Interviewer: What surface does the binder cover on this RiboL-PSP-HEPN domain-containing protein from Bowmanella pacifica?

The target sequence: MYEAAESNEMAYLSLWAVLEKGLKIIEVVRKREELYEQVCAWKDYLDGQNNKQPSAIKSFSLQEPEKIPDVKVISGYMGGLPVVTEIMNTQSKNGSTKWRDRRNRIAHQAAPFGSNEKYEEFRDKICTGIDEMEKAIIDYET

The starting 82-residue minibinder: MEDNFDKIDRTYRNMEDSLRQMEEIVDELESEDDEDDDESGEIRREMREYLDELMMDWRELRRINRRSVRDFYRDYRRRFRR

Backbone model:
Amino acid sequence: MYEAAESNEMAYLSLWAVLEKGLKIIEVVRKREELYEQVCAWKDYLDGQNNKQPSAIKSFSLQEPEKIPDVKVISGYMGGLPVVTEIMNTQSKNGSTKWRDRRNRIAHQAAPFGSNEKYEEFRDKICTGIDEMEKAIIDYET
Amino acid sequence: MEDNFDKIDRTYRNMEDSLRQMEEIVDELESEDDEDDDESGEIRREMREYLDELMMDWRELRRINRRSVRDFYRDYRRRFRR
Repeated sequence: MYEAAESNEMAYLSLWAVLEKGLKIIEVVRKREELYEQVCAWKDYLDGQNNKQPSAIKSFSLQEPEKIPDVKVISGYMGGLPVVTEIMNTQSKNGSTKWRDRRNRIAHQAAPFGSNEKYEEFRDKICTGIDEMEKAIIDYET
Repeated sequence: MEDNFDKIDRTYRNMEDSLRQMEEIVDELESEDDEDDDESGEIRREMREYLDELMMDWRELRRINRRSVRDFYRDYRRRFRR
């Protein structure tokens, strides 16, 4: 692809980037809250407010946010993201959805949309998933 | 230029480092007799300083992530929301 004006294929890849960053945002929230519990346990220990042993507090290991979050885990944490789950396939090893397959094929320039109607169908599905995540994140952070 | 997710990753690693320092300090406290209250008090104060850094970093993670949500979805809404 030469330096082109914004195409349907480039717009679709951009939408996938938004979708995946939304998943990353939720994964950061999930890990941040797990970490907060450990921080509070240490604070309570140092303040003499609980009788836990330091070694019991130390055994709570920290796990970094996943670079590519598992959509099943993310959906469960947020109380359900059915459209995102449909787009992403809950079993990445064994499946690809038509939306993910299209994204992958476009990235390799193998399967453009062929029509504006097809692009709009796929765009609208991804946008619905993004809107679903946005609402969930906003509801959770407030 | 570092984006918000790079800042999040760096902040999380700083939090891990602070937690490791606190764990080392706990090991020092458990291995020493408490015959010198000044030394024990200083060690606990050092641990408190690392805990304070951990709390600050946790608040920074929340701040950056809220900014990421706002900035990121604003461009999406402008471009793709009718």

Designer: Its two helices cover a long, mostly helical face, running from target L15 and I130 past I25 to W42. Every structure and outcome here is a model's prediction, plausible but untested by experiment. Mutated residues are the binder's; the residues they touch are the target's.

Interviewer: What happens with E23N, W58D and V69G as the first step?

Designer: E23 grazes W42, W58 lies against R32 and Y36, and V69 against I25 and I137. The variant is far inferior by the score. The pose shifts, N23 and G69 hold nothing steadily, and D58 only brushes V28 and L62. Lost hydrophobic cover probably hurts.

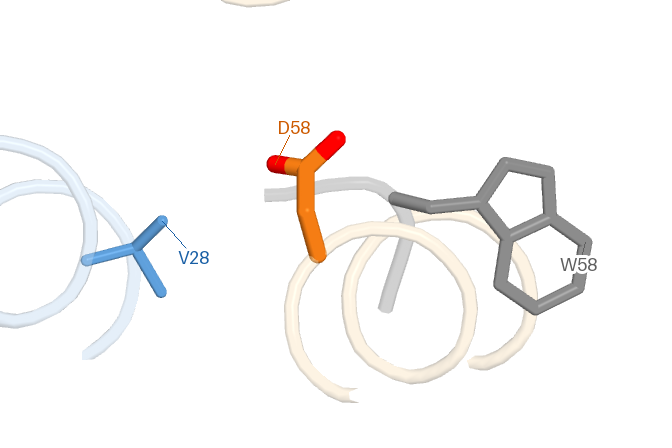
W58D near target V28, with the old binder overlaid on the new pose: old side chain gray, new orange, target blue. Here and below, any dashes link polar atoms that lie close in one sampled model; a bond that most other predictions lack is treated as absent in the text.

Interviewer: And D9Y, F72M and F80M?

Designer: D9 has no steady partner; F72 meets V18 and K21, and F80 meets A11 and L15. By the score, this falls far below the start. No reliable pose emerges, perhaps because flexible methionines replace two rigid rings.

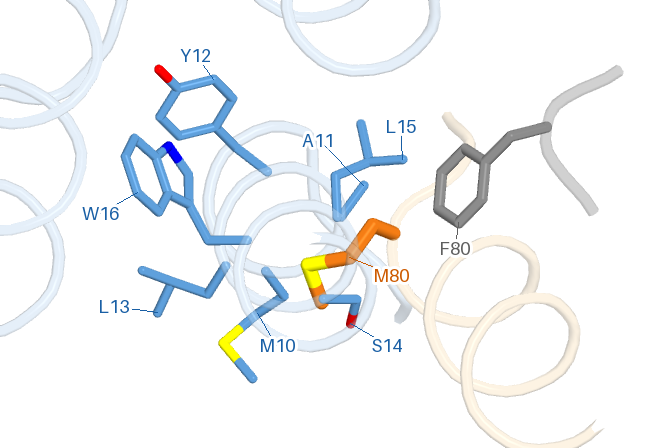
F80M near target A11, S14 and L15, overlaid on the earlier pose.

Interviewer: What about E23D, R79K and R81M?

Designer: E23 skims W42, R79 bonds with E6 and S14, and R81 pairs with D131. This too is far inferior, and its placement is uncertain. Disturbing two salt bridges could be responsible.

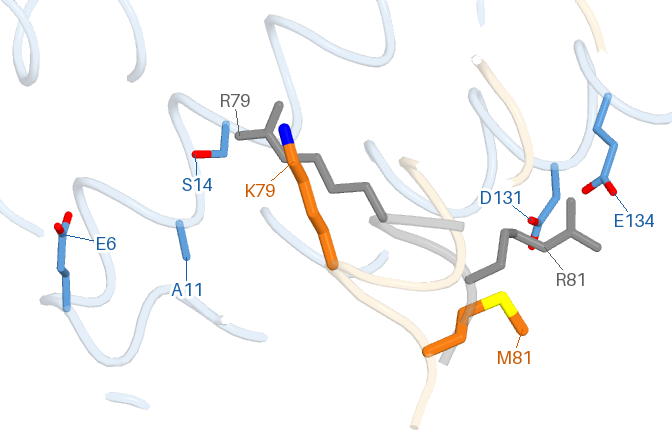
R81M and R79K with target E6, S14 and D131.

Interviewer: Next, E23N, V26D and R77H?

Designer: E23 and V26 sit by W42, and R77 forms a salt bridge with E134. The result is far superior by the score, so all three carry forward in the running best. In a shifted pose, N23 brushes W42, A56 and I57, D26 keeps W42 while hydrogen-bonding to Q53, and H77 hydrogen-bonds to E134. Reaching the Q53 loop may help anchor helix 1.

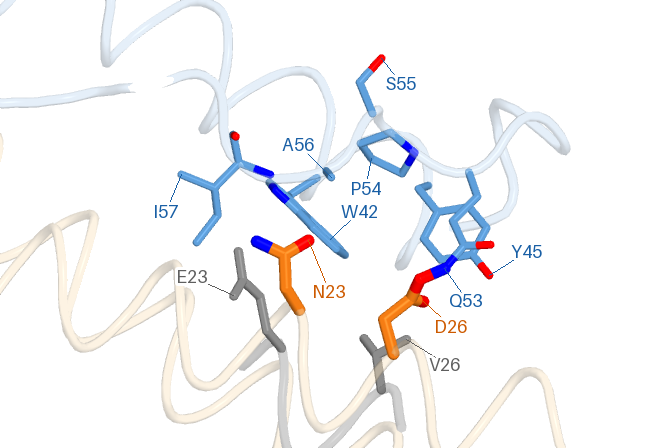
V26D and E23N with target W42, Y45, Q53 and I57.

Interviewer: From there, Y12F, W58D and S68A?

Designer: Y12 touches K31 and L62, W58 spans R32, L35 and Y36, and S68 meets I25. The score is essentially level, and the running best stays. F12 reaches K31, L35 and F60, D58 retains only Y36, and A68 lets go. Gains may offset losses, but W58 appears replaceable here.

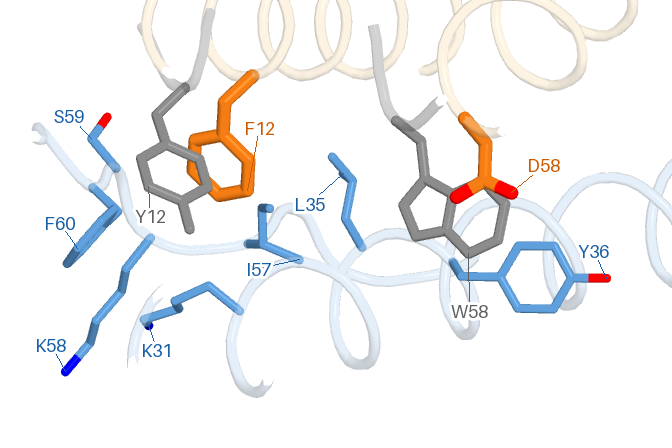
Y12F and W58D with target K31, L35, Y36 and F60.

Interviewer: How do D9Q, R62I and R79K fare?

Designer: D9 rests on P65, R62 on the like-charged R32, and R79 hydrogen-bonds to S14. They prove far inferior by the score. Q9 moves to Q63, I62 keeps R32, and K79 loses S14. Helix 1 also sheds contacts, which may outweigh any relief from charge repulsion.

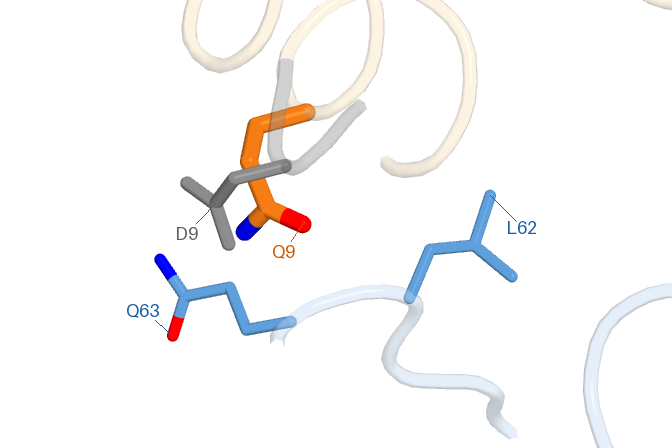
D9Q near target L62 and Q63, with the old binder overlaid on the new pose.

Interviewer: Take N23Q, L51Q and M55L.

Designer: N23 lightly meets W42, A56 and I57; L51 nestles among W42, K43 and L46; M55 covers V39. The score rates this far inferior. Q23 remains peripheral and L55 keeps V39. Q51 bonds to V39's backbone but gives up W42 and L46, likely a poor trade in a greasy patch.

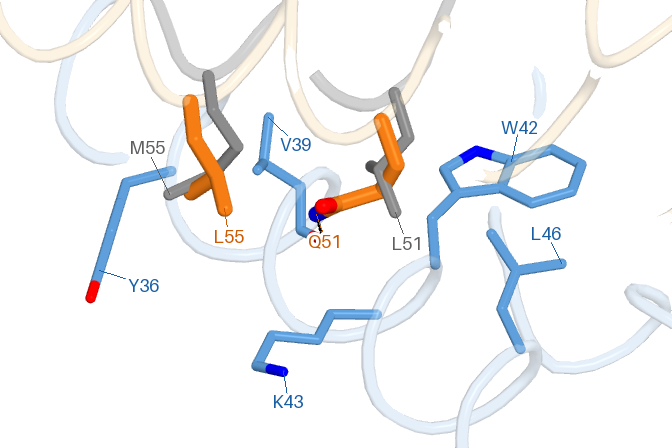
L51Q and M55L with target V39, W42, K43 and L46.

Interviewer: Suppose it's I8L, E16D and L19K?

Designer: I8 contacts V28, E16 grazes F60, and L19 skims L35, Q38 and W42. A large drop in the score follows. The binder sits differently, with L8 on R32 and Y36, and D16 and K19 detached. Possibly lysine suits that largely hydrophobic spot poorly.

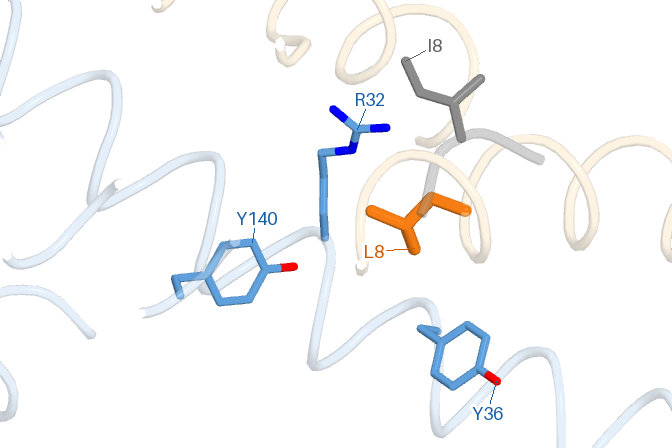
I8L near target R32 and Y36, with the old binder overlaid on the new pose.

Interviewer: Where do D26F, R44Y and R48D lead?

Designer: D26 holds W42 and Q53, R44 is free, and R48 grips L46 and pairs with D47. To a design inferior by the score. The pose shifts, Y44 finds L46, and F26 keeps W42 but loses Q53. D48 pairs with K43, yet probably repels nearby D47.

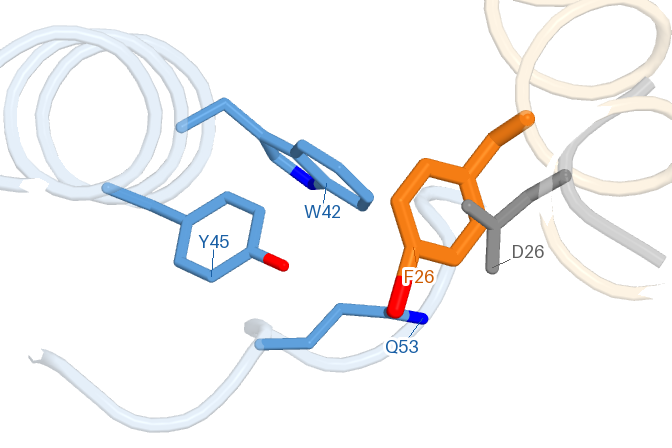
D26F with target W42, Y45 and Q53.

Interviewer: And E16R, N65Q and R81Q?

Designer: E16 brushes F60, N65 touches V28 and bonds to I25's backbone, and R81 now lacks a partner. This is inferior to the running best. R16 and Q81 hold nothing, while Q65 bonds to R32 in a shifted pose. Its extra length may fit poorly beside I25.

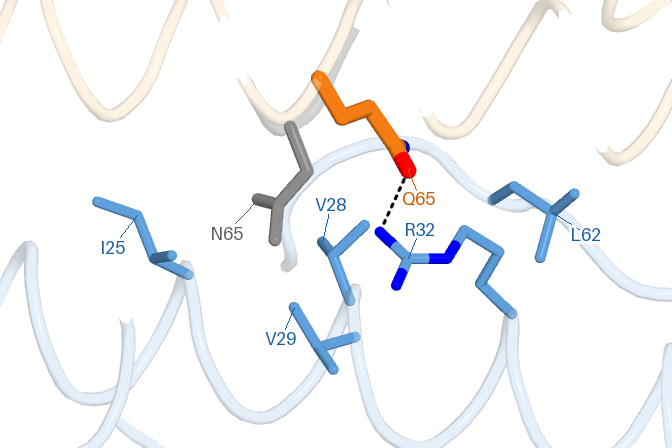
N65Q with target I25, V28 and R32.

Interviewer: What of Y12F, M22L and Y76W?

Designer: Y12 meets K31 and L62, M22 meets W42, and Y76 lies among L15, V18, C127 and I130, hydrogen-bonding to D131. By the score this is superior, and it becomes the running best. F12 spreads across V28, K31, R32, L35 and F60, L22 keeps W42, and W76 keeps those neighbours and the D131 bond. Fuller hydrophobic packing is plausible, though no mutation can be credited alone.

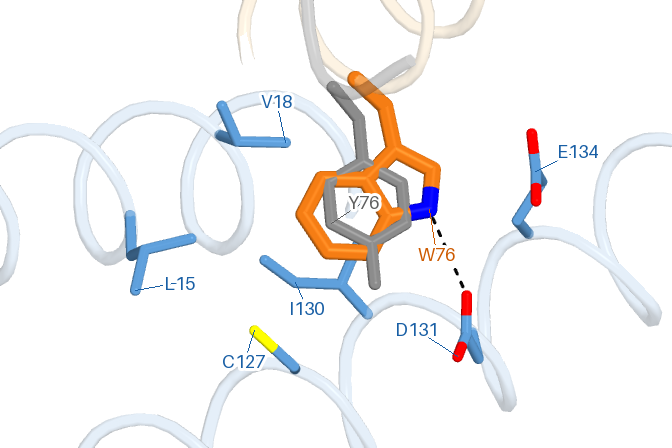
Y76W with target L15, V18, C127, I130 and D131.

Interviewer: Building on that, L22W, D27S and F72W?

Designer: L22 touches W42, D27 bonds to Q53, and F72 sits between the target helices bearing I25 and I137. The outcome is far inferior by the score. W72 keeps its neighbours and adds a bond to V18's backbone, but W22 and S27 disengage, possibly loosening helix 1.

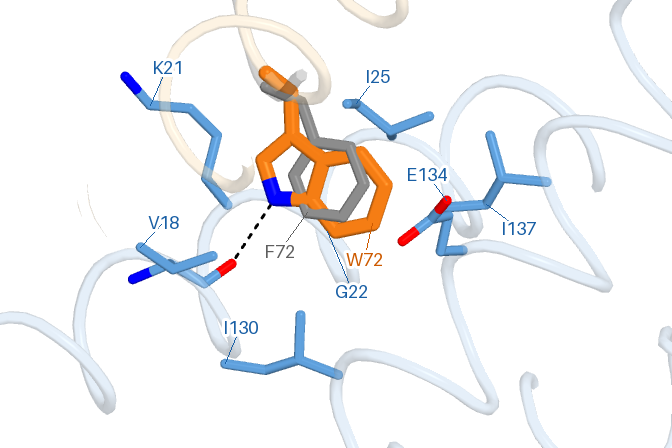
F72W with target V18, K21, I25, I130 and I137.

Interviewer: How about L19M, L61K and V69I?

Designer: L19 contacts Q38 and I57, L61 contacts R32, and V69 fits against I25, I137 and E141. The score puts this far behind, with no dependable pose. Lysine might repel R32, or isoleucine might crowd its site.

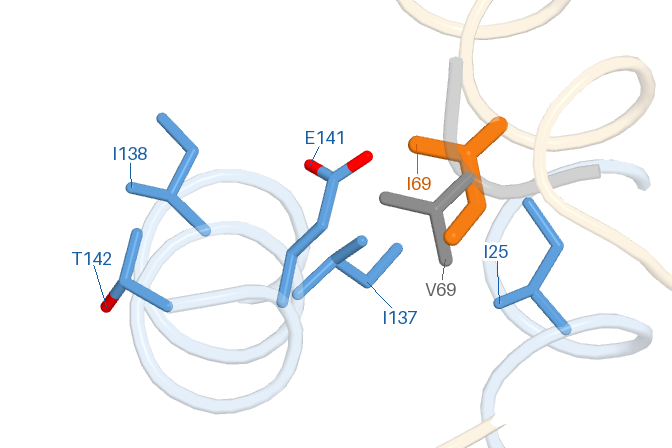
V69I with target I25, I137 and E141.

Interviewer: Then R48D, M55D and N65D?

Designer: R48 holds L46 and D47, M55 covers Y36 and V39, and N65 bonds with I25 and E141. The combination is far inferior. The pose shifts and D48 merely grazes L46. D55 pairs with K43 and D65 with R32, but these salt bridges apparently cannot replace what is lost.

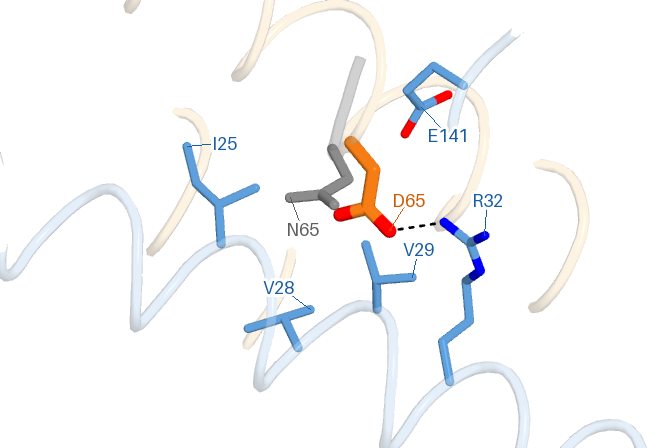
N65D with target I25, R32 and E141.

Interviewer: Consider N23A, F72L and F80Y.

Designer: N23 touches W42, F72 fills its groove, and F80 covers S14, L15 and V18. By the score, it is far inferior, and the model cannot place it reliably. Leucine may underfill the groove.

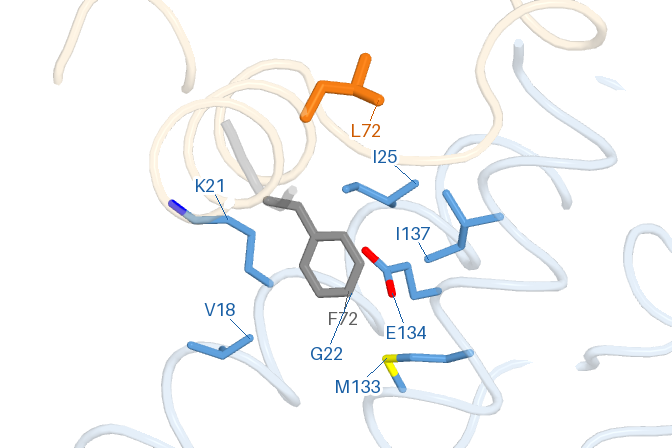
F72L near target V18, I25 and I137, overlaid on the earlier pose.

Interviewer: What do L22F, L51M and R82K do?

Designer: L22 and L51 both meet W42, L51 also touches K43 and L46, and R82 is free. The score falls steeply. In a shifted pose, F22 moves to Y45, M51 trades L46 for V39 and I57, and K82 stays free. Repacking around W42 may displace helix 1.

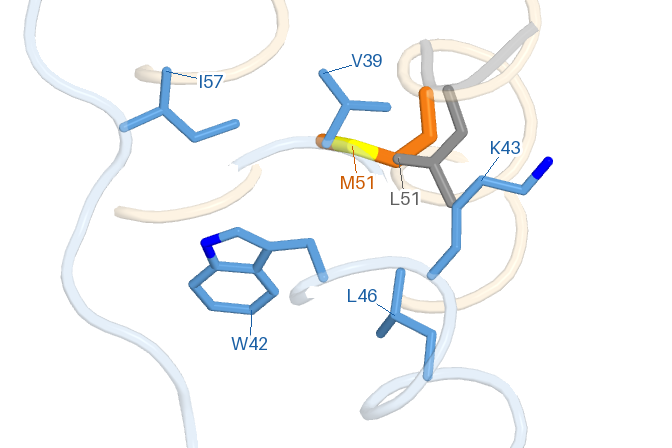
L51M with target V39, W42, K43 and I57.

Interviewer: And L22E, D26N and Y73W?

Designer: L22 rests on W42, D26 bonds to Y45 and Q53, and Y73 touches E134 and I138. This variant is far inferior by the score. W73 gains neighbours, including M133 and I137, but the pose shifts and E22 and N26 detach, likely costing the hold around W42.

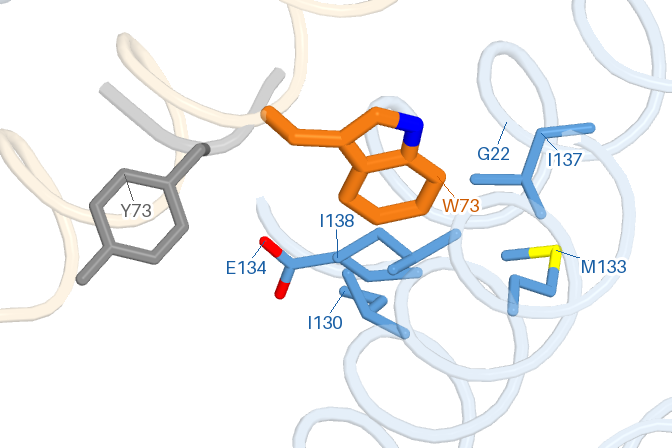
Y73W with target I130, M133, E134 and I137.

Interviewer: Which design is best overall?

Designer: The one carrying Y12F, M22L, E23N, V26D, Y76W and R77H, far superior to the start by the score, with a confidently predicted interface.

Its sequence: MEDNFDKIDRTFRNMEDSLRQLNEIDDELESEDDEDDDESGEIRREMREYLDELMMDWRELRRINRRSVRDFYRDWHRRFRR

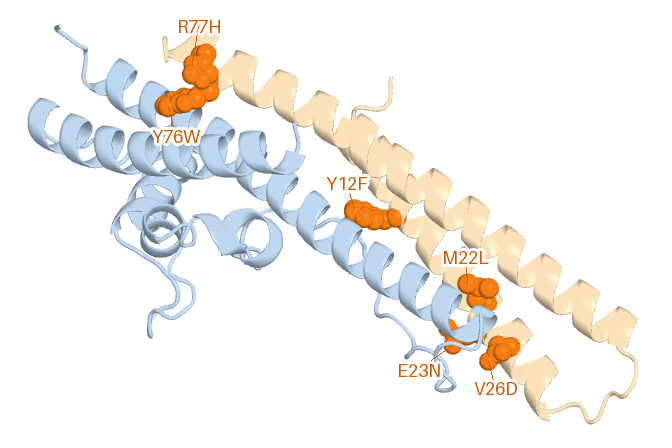
The final complex, target pale blue and binder pale orange, with mutated side chains as orange spheres.

Interviewer: So what does this target want?

Designer: The predictions favor hydrophobic cover along the face, edged with hydrogen bonds. That means binder F72, W76 and F80 over the patch around target V18, binder V69 against target I25 and I137, binder F5 and F12 around target V28, and binder L22 and L51 on target W42. Among polar contacts, they favor binder D26 and D27 toward target Q53, binder R48 toward target D47, binder N65 toward target I25 and E141, and binder H77 toward target E134.

They disfavor replacing binder F72, putting aromatics or acid at binder position 22, placing acid at 48, and trading hydrophobic packing at 51 or 55 for polar contacts. Since mutations always come in threes, each preference remains an inference.